The target is acyl carrier protein: MAQSENEILDGIAELVNEETGLPKESVEMDKSFTDDLDIDSLSMTSIVVHAEEKFGVTIPDEDSKNLRTVRDVVAYIQQAQG

The starting nanobody, numbered sequentially like the target: QVQLQESGGGLVQPGGSLRLSCAASGFTADPRQMSWVRQAPGEGREWVSSISASSGRTYYDDSVKGRFTIARDNVKNTLYLLMDSLKSDDTAVYYCTTLFADYEYGITYHVWGQGTQVTVSS

In silico complex, binder last:
Amino acid sequence: MAQSENEILDGIAELVNEETGLPKESVEMDKSFTDDLDIDSLSMTSIVVHAEEKFGVTIPDEDSKNLRTVRDVVAYIQQAQG
Amino acid sequence: QVQLQESGGGLVQPGGSLRLSCAASGFTADPRQMSWVRQAPGEGREWVSSISASSGRTYYDDSVKGRFTIARDNVKNTLYLLMDSLKSDDTAVYYCTTLFADYEYGITYHVWGQGTQVTVSS
Repeated sequence: MAQSENEILDGIAELVNEETGLPKESVEMDKSFTDDLDIDSLSMTSIVVHAEEKFGVTIPDEDSKNLRTVRDVVAYIQQAQG
Repeated sequence: QVQLQESGGGLVQPGGSLRLSCAASGFTADPRQMSWVRQAPGEGREWVSSISASSGRTYYDDSVKGRFTIARDNVKNTLYLLMDSLKSDDTAVYYCTTLFADYEYGITYHVWGQGTQVTVSS
């Protein structure tokens, strides 16, 4: 069964914190990774790679380019788990 | 401490091919991810490709997909980037970088090589 949005959000916030040092509370559903959180492309790739491992999902490159906000990633992961 | 050394860069004509290598030595921590990043003069760094240490899954930027191939030799502790169909836009310094976890502090960190120059020019 898929995890809740809040469970996935918490995990994504943890990955962002590990990669960038940003406080977990800064990672909110409506934030853009690049525009709001200033996450560069290497760091974003690292977050995606580890999200796949952490949540047991696959995020193909063609899908990941369309995941701009935290909400986009959380929704994708939840659907991929289901 | 881990040290990364890139090699294999050079001058090549458009349409040509190169193989970049990145040898890892030193500290024995297990990497989580290995990547290639490039930077043209006066520009920001551009992620090119990554491979996951645990799954072996590969990832590519759209600008290089279908032309570049990332590969890892776990026995030799070496990362490769096979570059085909090179274009002038591929001209850059190519850096190898490896992601490690520090489980004691709950952080990850990147180690960077010195870079190798790739120049695509007629």

All structures here are computed, and whether a mutation strengthens, weakens or maintains binding is predicted rather than measured.

## Mutant 1

What does p.Ile107Arg in the nanobody's CDR3 loop do?

The mutant is predicted to bind far worse. Ile107 only grazes target Glu18, and although arginine could in principle pair with that acid, the mutant cannot be placed reliably on the target. The starting sequence remains the working design.

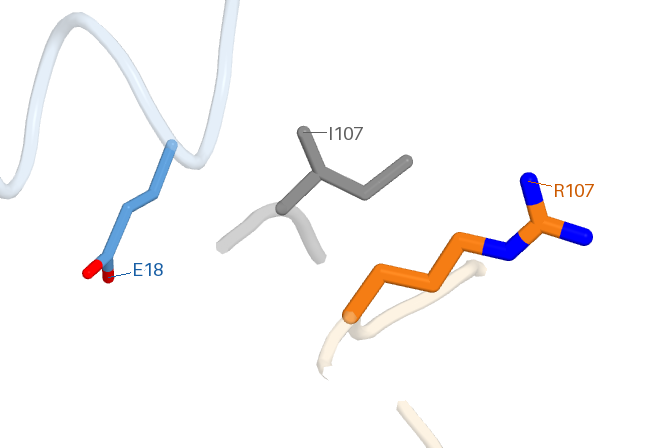
Here p.Ile107Arg is overlaid on the earlier pose near target Glu18, with the old side chain gray, the new one orange and target residues blue. The close-ups each come from a single predicted structure, whose polar contacts are dashed; the discussion ignores those that don't recur across predictions.

## Mutant 2

What if p.Ile107Arg comes with p.Arg57His in CDR2?

Predicted binding is again far worse, and both mutations are dropped. Arg57 forms a salt bridge with target Glu52, which a shorter, mostly neutral histidine would probably lose. No trustworthy complex emerges, however, and p.Ile107Arg alone could account for the result.

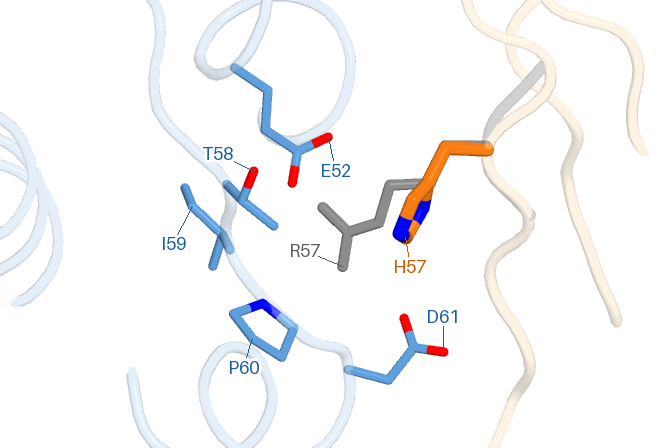
The p.Arg57His mutation is overlaid on the earlier pose near target Glu52 and Asp61.

## Mutant 3

How do p.Ser35Ile in CDR1 and p.Thr58Lys in CDR2 fare together?

This mutant is expected to bind far worse and is discarded. Ser35 lightly touches target Leu42, as Thr58 does target Asp61. The larger replacements may crowd the interface, but without a dependable structure neither can be singled out.

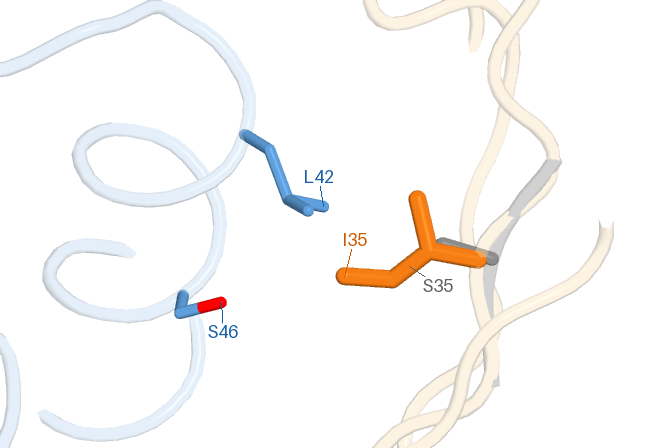
Target Leu42 and Ser46 are shown with p.Ser35Ile, placed on the earlier pose.

## Mutant 4

What follows from pairing p.Gly106Lys with p.Ile107Arg in CDR3?

The pair is predicted to bind far better and enters the working design. Gly106 and Ile107 merely brushed target Glu18. Now Lys106 forms a salt bridge with target Glu14, while Arg107 rests against target Glu18 and hydrogen-bonds to the target backbone at Asn17 and Glu18.

Positive side chains plausibly suit this acidic helix. Given Arg107's poor showing alone, lysine appears to make the difference, although it is never tested without the arginine.

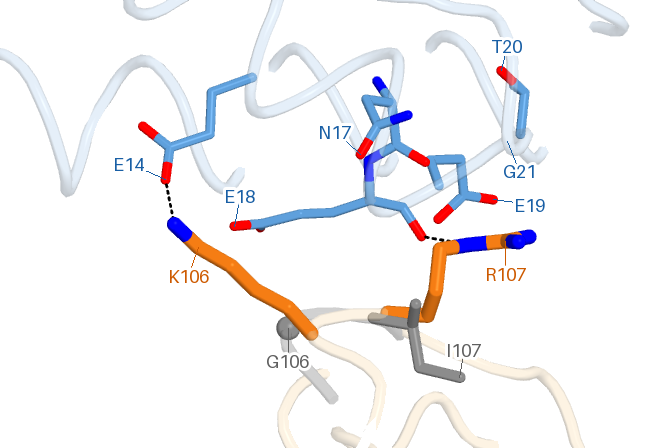
Both p.Gly106Lys and p.Ile107Arg appear beside target Glu14, Asn17 and Glu18.

## Mutant 5

What is the effect of p.Ser54Gly in CDR2?

Computed binding is far worse, so serine stays. Ser54 hydrogen-bonds to target Glu53. Glycine has no hydroxyl to offer and may also loosen the loop, though the mutant's placement is too uncertain to confirm either explanation.

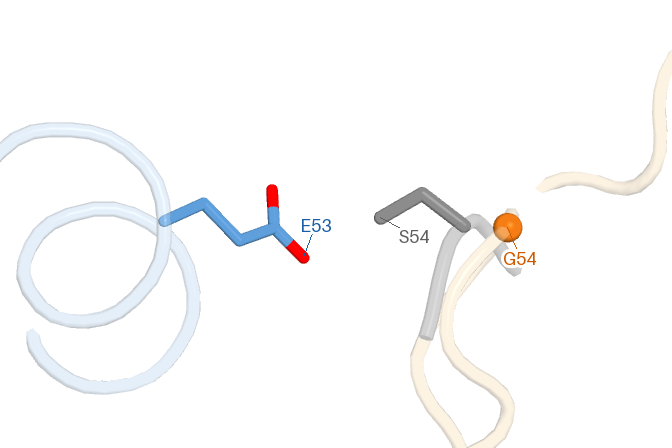
The earlier pose carries p.Ser54Gly beside target Glu53.

## Mutant 6

How does the design respond to p.Thr108Val and p.His110Thr in CDR3?

It is predicted to bind far worse, and neither is kept. Thr108 hydrogen-bonds to target Glu19 and the backbone of target Glu18, while His110 bonds to the same Glu19 and lies against target Leu42. Valine lacks a hydroxyl and threonine lacks histidine's reach, so either could disrupt this network. No reliable structure shows which.

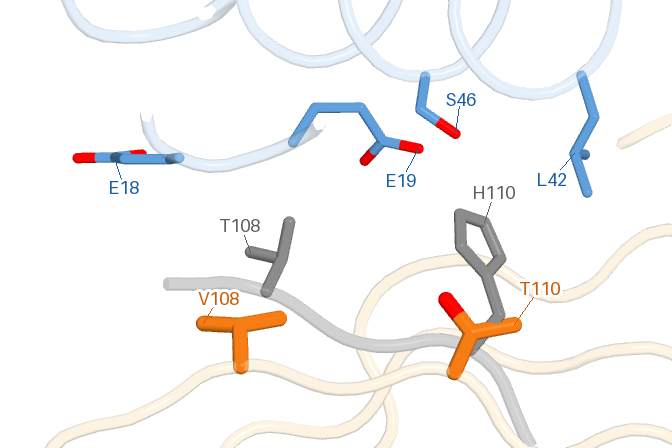
Target Glu18, Glu19 and Leu42 are drawn with p.Thr108Val and p.His110Thr on the earlier pose.

## Mutant 7

What happens with p.Arg107Ser?

Binding is computed to be far worse, with no convincing placement, so arginine is retained. Serine is probably too short to reproduce Arg107's packing against target Glu18 or its hydrogen bonds to the target backbone, and it removes a positive charge near an acidic surface.

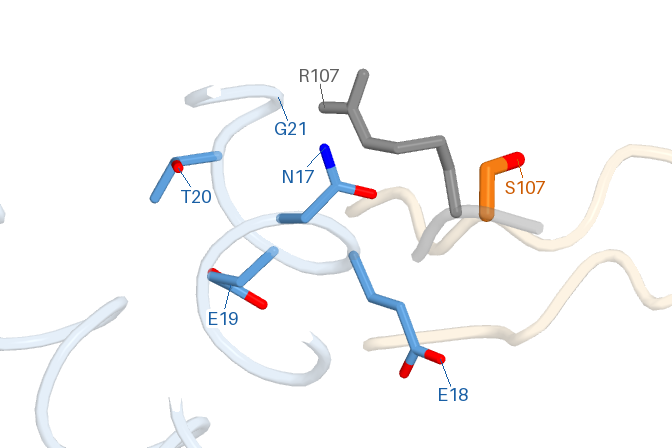
The p.Arg107Ser mutation is superimposed on the earlier pose near target Asn17 and Glu18.

## Mutant 8

Where do p.Thr97Ile and p.Arg107Thr, both in CDR3, lead?

They lead to far worse predicted binding and are set aside. Thr97 sits against target Leu42, where isoleucine would suit the chemistry but might not fit. Losing Arg107 from beside target Glu18 could be enough by itself, and the mutant's uncertain structure leaves the cause open.

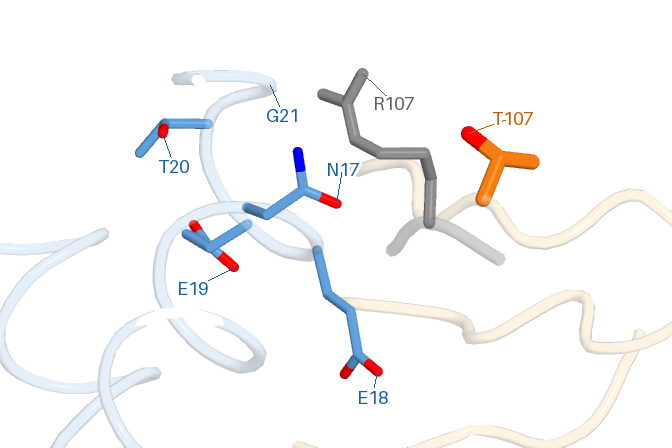
Target Asn17 and Glu18 are shown with p.Arg107Thr, set onto the earlier pose.

## Mutant 9

How does p.Ser50Thr in CDR2 compare with the working design?

It is predicted to bind better and is carried forward. Ser50 hardly reaches target Thr45, whereas Thr50 packs against it. The added methyl group seems to fill a small gap while preserving the hydroxyl. Elsewhere, binder Arg32 gains a hydrogen bond to target His50.

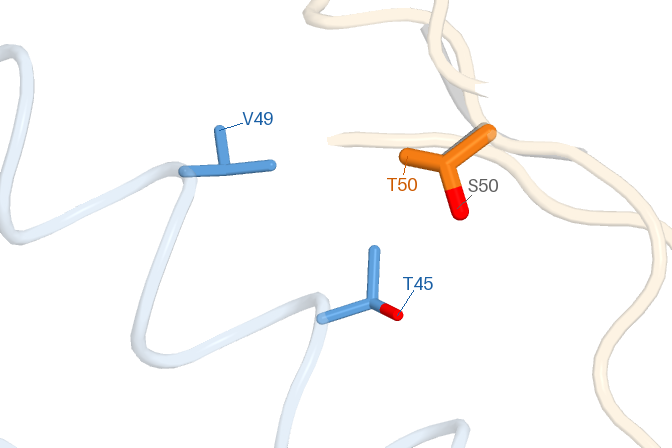
The p.Ser50Thr mutation is shown with target Thr45 and Val49.

## Mutant 10

What does p.Arg107Thr do on its own?

The prediction is far worse binding, so Arg107 stays. In the current working design arginine only skims target Glu18, and threonine does the same, so the contacts do not explain the drop. Longer-range attraction between arginine and the acidic helix is one possibility.

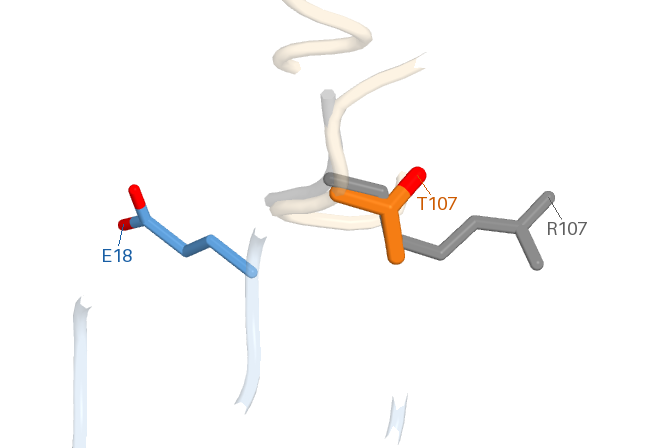
Target Glu18 is drawn beside p.Arg107Thr.

## Mutant 11

What comes of p.Gln33Ser in CDR1 with p.Leu99Asn in CDR3?

This mutant is expected to bind better and becomes the working design. Gln33 touched and hydrogen-bonded to target Ser46, while Leu99 made only glancing contact with target Glu19 and Ser46. Now Asn99 supplies the bond to Ser46, and Ser33 settles against target Val49.

Binder Ser52 also meets that valine, and binder Tyr59 reaches target Thr45, although some contacts go, including binder Trp47's backbone hydrogen bond to target Ser41. The pair may let the helix sit more snugly, but neither mutation can be credited alone.

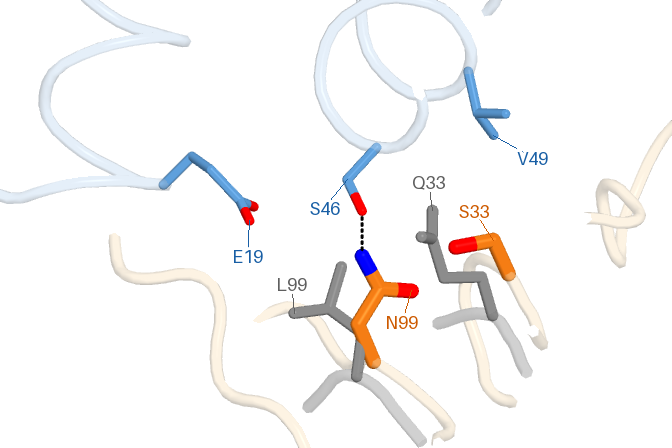
Both p.Gln33Ser and p.Leu99Asn appear with target Glu19, Ser46 and Val49.

## Mutant 12

How do p.Ser54Arg and p.Thr58Arg in CDR2 affect the design?

Predicted binding is about the same, and the working design stands. Arg54 trades serine's hydrogen bond to target Glu53 for packing against it, and Arg58, like threonine, scarcely meets target Asp61. Neither forms a salt bridge, suggesting that positive charge near an acid is not automatically useful.

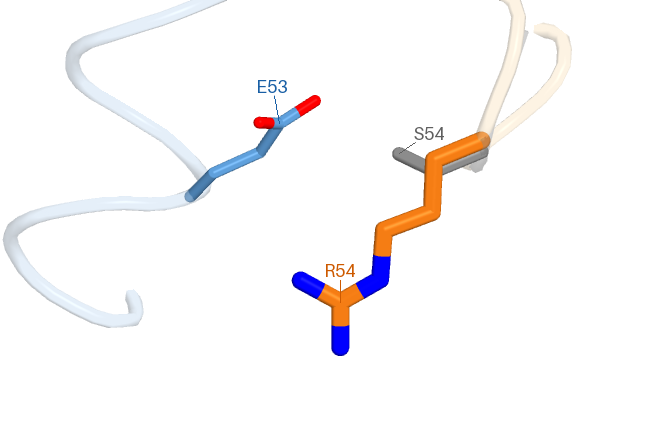
The p.Ser54Arg mutation is drawn next to target Glu53.

## Mutant 13

What results from p.Thr58Asn and p.Tyr59His in CDR2?

The mutant is predicted to bind worse and is not adopted. Binder position 58 stays marginal to target Asp61. Tyr59, however, lies across target Thr45, Val48, Val49, Asp61 and Ser64, and hydrogen-bonds to target Glu52 and the backbone of target Ile59.

The smaller His59 keeps only the Val49 packing and bonds to Asp61. Binder Ser33 and Ser52 also leave Val49. This lost coverage probably outweighs new hydrogen bonds from binder Asn99 and Arg107.

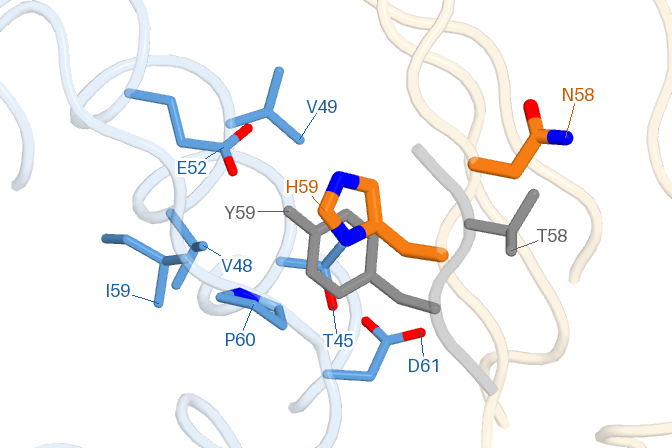
Target Thr45, Val49, Glu52 and Asp61 are shown with p.Thr58Asn and p.Tyr59His.

## Mutant 14

What about p.Ser54Ala with p.Arg57Lys, also in CDR2?

Modelled binding is far worse, so both are rejected. Lys57 preserves arginine's packing and salt bridge with target Glu52 and adds a bond to the backbone of target Ile59. Ala54 loses the hydrogen bond to target Glu53, and packing on target Val48 and Val49 thins. The missing hydroxyl is a plausible cause, echoing glycine at this position, but lysine may contribute.

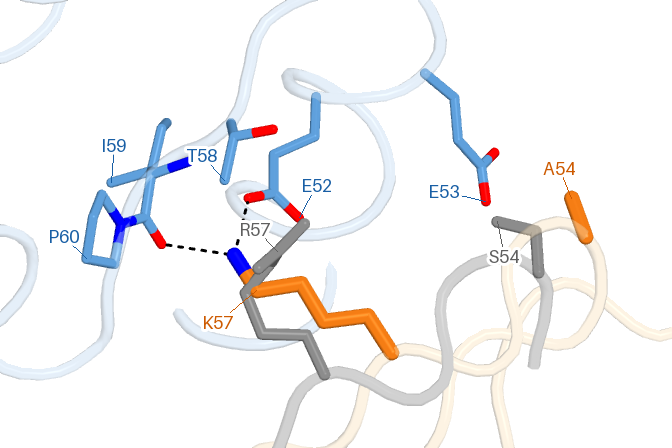
Both p.Ser54Ala and p.Arg57Lys are drawn with target Glu52, Glu53 and Ile59.

## Mutant 15

How does p.Thr58Gln in CDR2 combine with p.Thr108Lys in CDR3?

The combination is computed to bind far worse and is left behind. Gln58 remains at the fringe of target Asp61. Lys108 gains a salt bridge with target Glu18 and a hydrogen bond to target His50, but gives up threonine's backbone-to-backbone bond with Glu18 and its packing against target Glu19.

Binder Arg32 also loses its bond to His50, and binder Ser33 and Ser52 lose target Val49. The long lysine may make its new contacts at the expense of the overall fit.

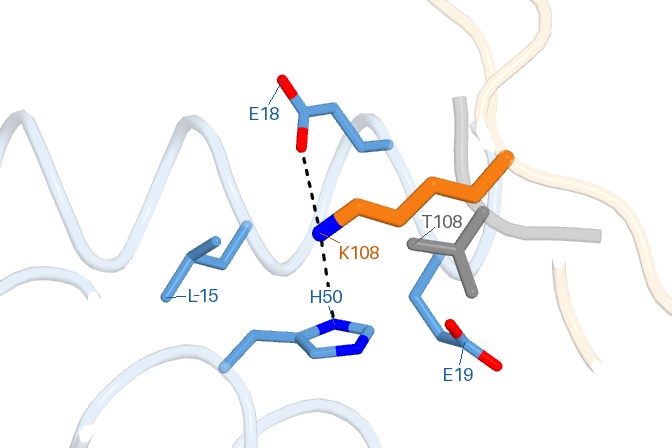
The p.Thr108Lys mutation appears among target Glu18, Glu19 and His50.

## Mutant 16

What do p.Tyr59His and p.Arg107Lys do together?

Their predicted binding is far worse, leaving the working design unchanged. His59 hydrogen-bonds to target Glu52 and Asp61 but loses tyrosine's packing on target Thr45, Val48, Val49 and Ser64. Lys107 bonds to target Asn17 and rests against target Glu18, where arginine made only light contact. Lost packing is again a likely cost, although the two mutations' shares cannot be separated.

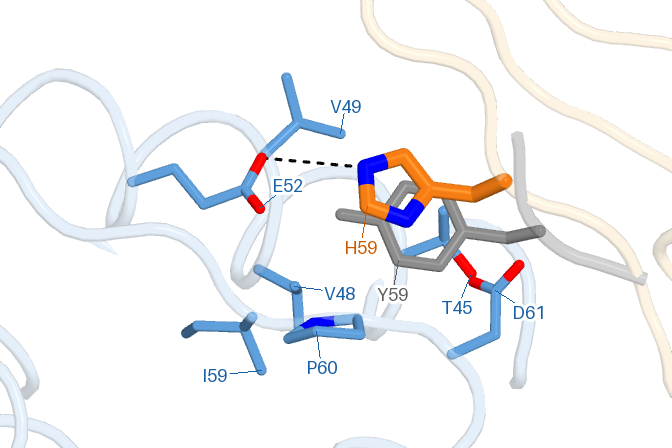
Target Thr45, Val49, Glu52 and Asp61 are drawn around p.Tyr59His.

## What the target wants

The best design overall is mutant 11, which carries p.Gln33Ser, p.Ser50Thr, p.Leu99Asn, p.Gly106Lys and p.Ile107Arg and is predicted to bind far better than the start, in a confidently modelled complex.

Its sequence is: QVQLQESGGGLVQPGGSLRLSCAASGFTADPRSMSWVRQAPGEGREWVSTISASSGRTYYDDSVKGRFTIARDNVKNTLYLLMDSLKSDDTAVYYCTTNFADYEYKRTYHVWGQGTQVTVSS

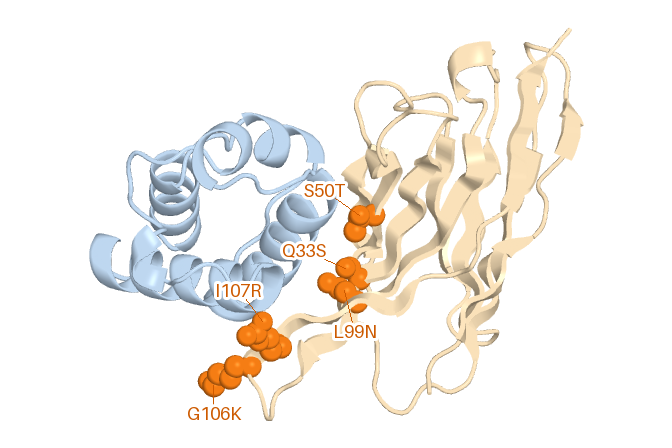
The whole final complex shows the target in pale blue and the binder in pale orange, with side chains that differ from the start as orange spheres.

The predictions favor a closely packed center. Binder Val37, Trp47, Thr97, His110 and Trp112 surround target Leu42, while Tyr59 spreads a large aromatic side chain over target Thr45, Val48 and Val49. Compact binder residues complete the fit: Thr50 against target Thr45, Ser33 and Ser52 against target Val49, and Asn99 bonding to target Ser46.

Around that center, they favor well-placed positive charges: binder Lys106 with target Glu14, Arg107 near target Glu18, Arg57 with target Glu52, Arg32 with target Glu53, and Lys65 with target Asp61. They also favor keeping the hydrogen bonds from binder Ser54 to target Glu53, His110 to target Glu19, and the Thr108 backbone to target Glu18.

They argue against a small residue at binder position 107 once Lys106 is present, and against glycine at 54. On the weaker evidence of paired mutations, they also disfavor alanine at 54, histidine at 59 and replacing Thr108. A new salt bridge or hydrogen bond appears to be a poor trade when it costs the packing around target Val49.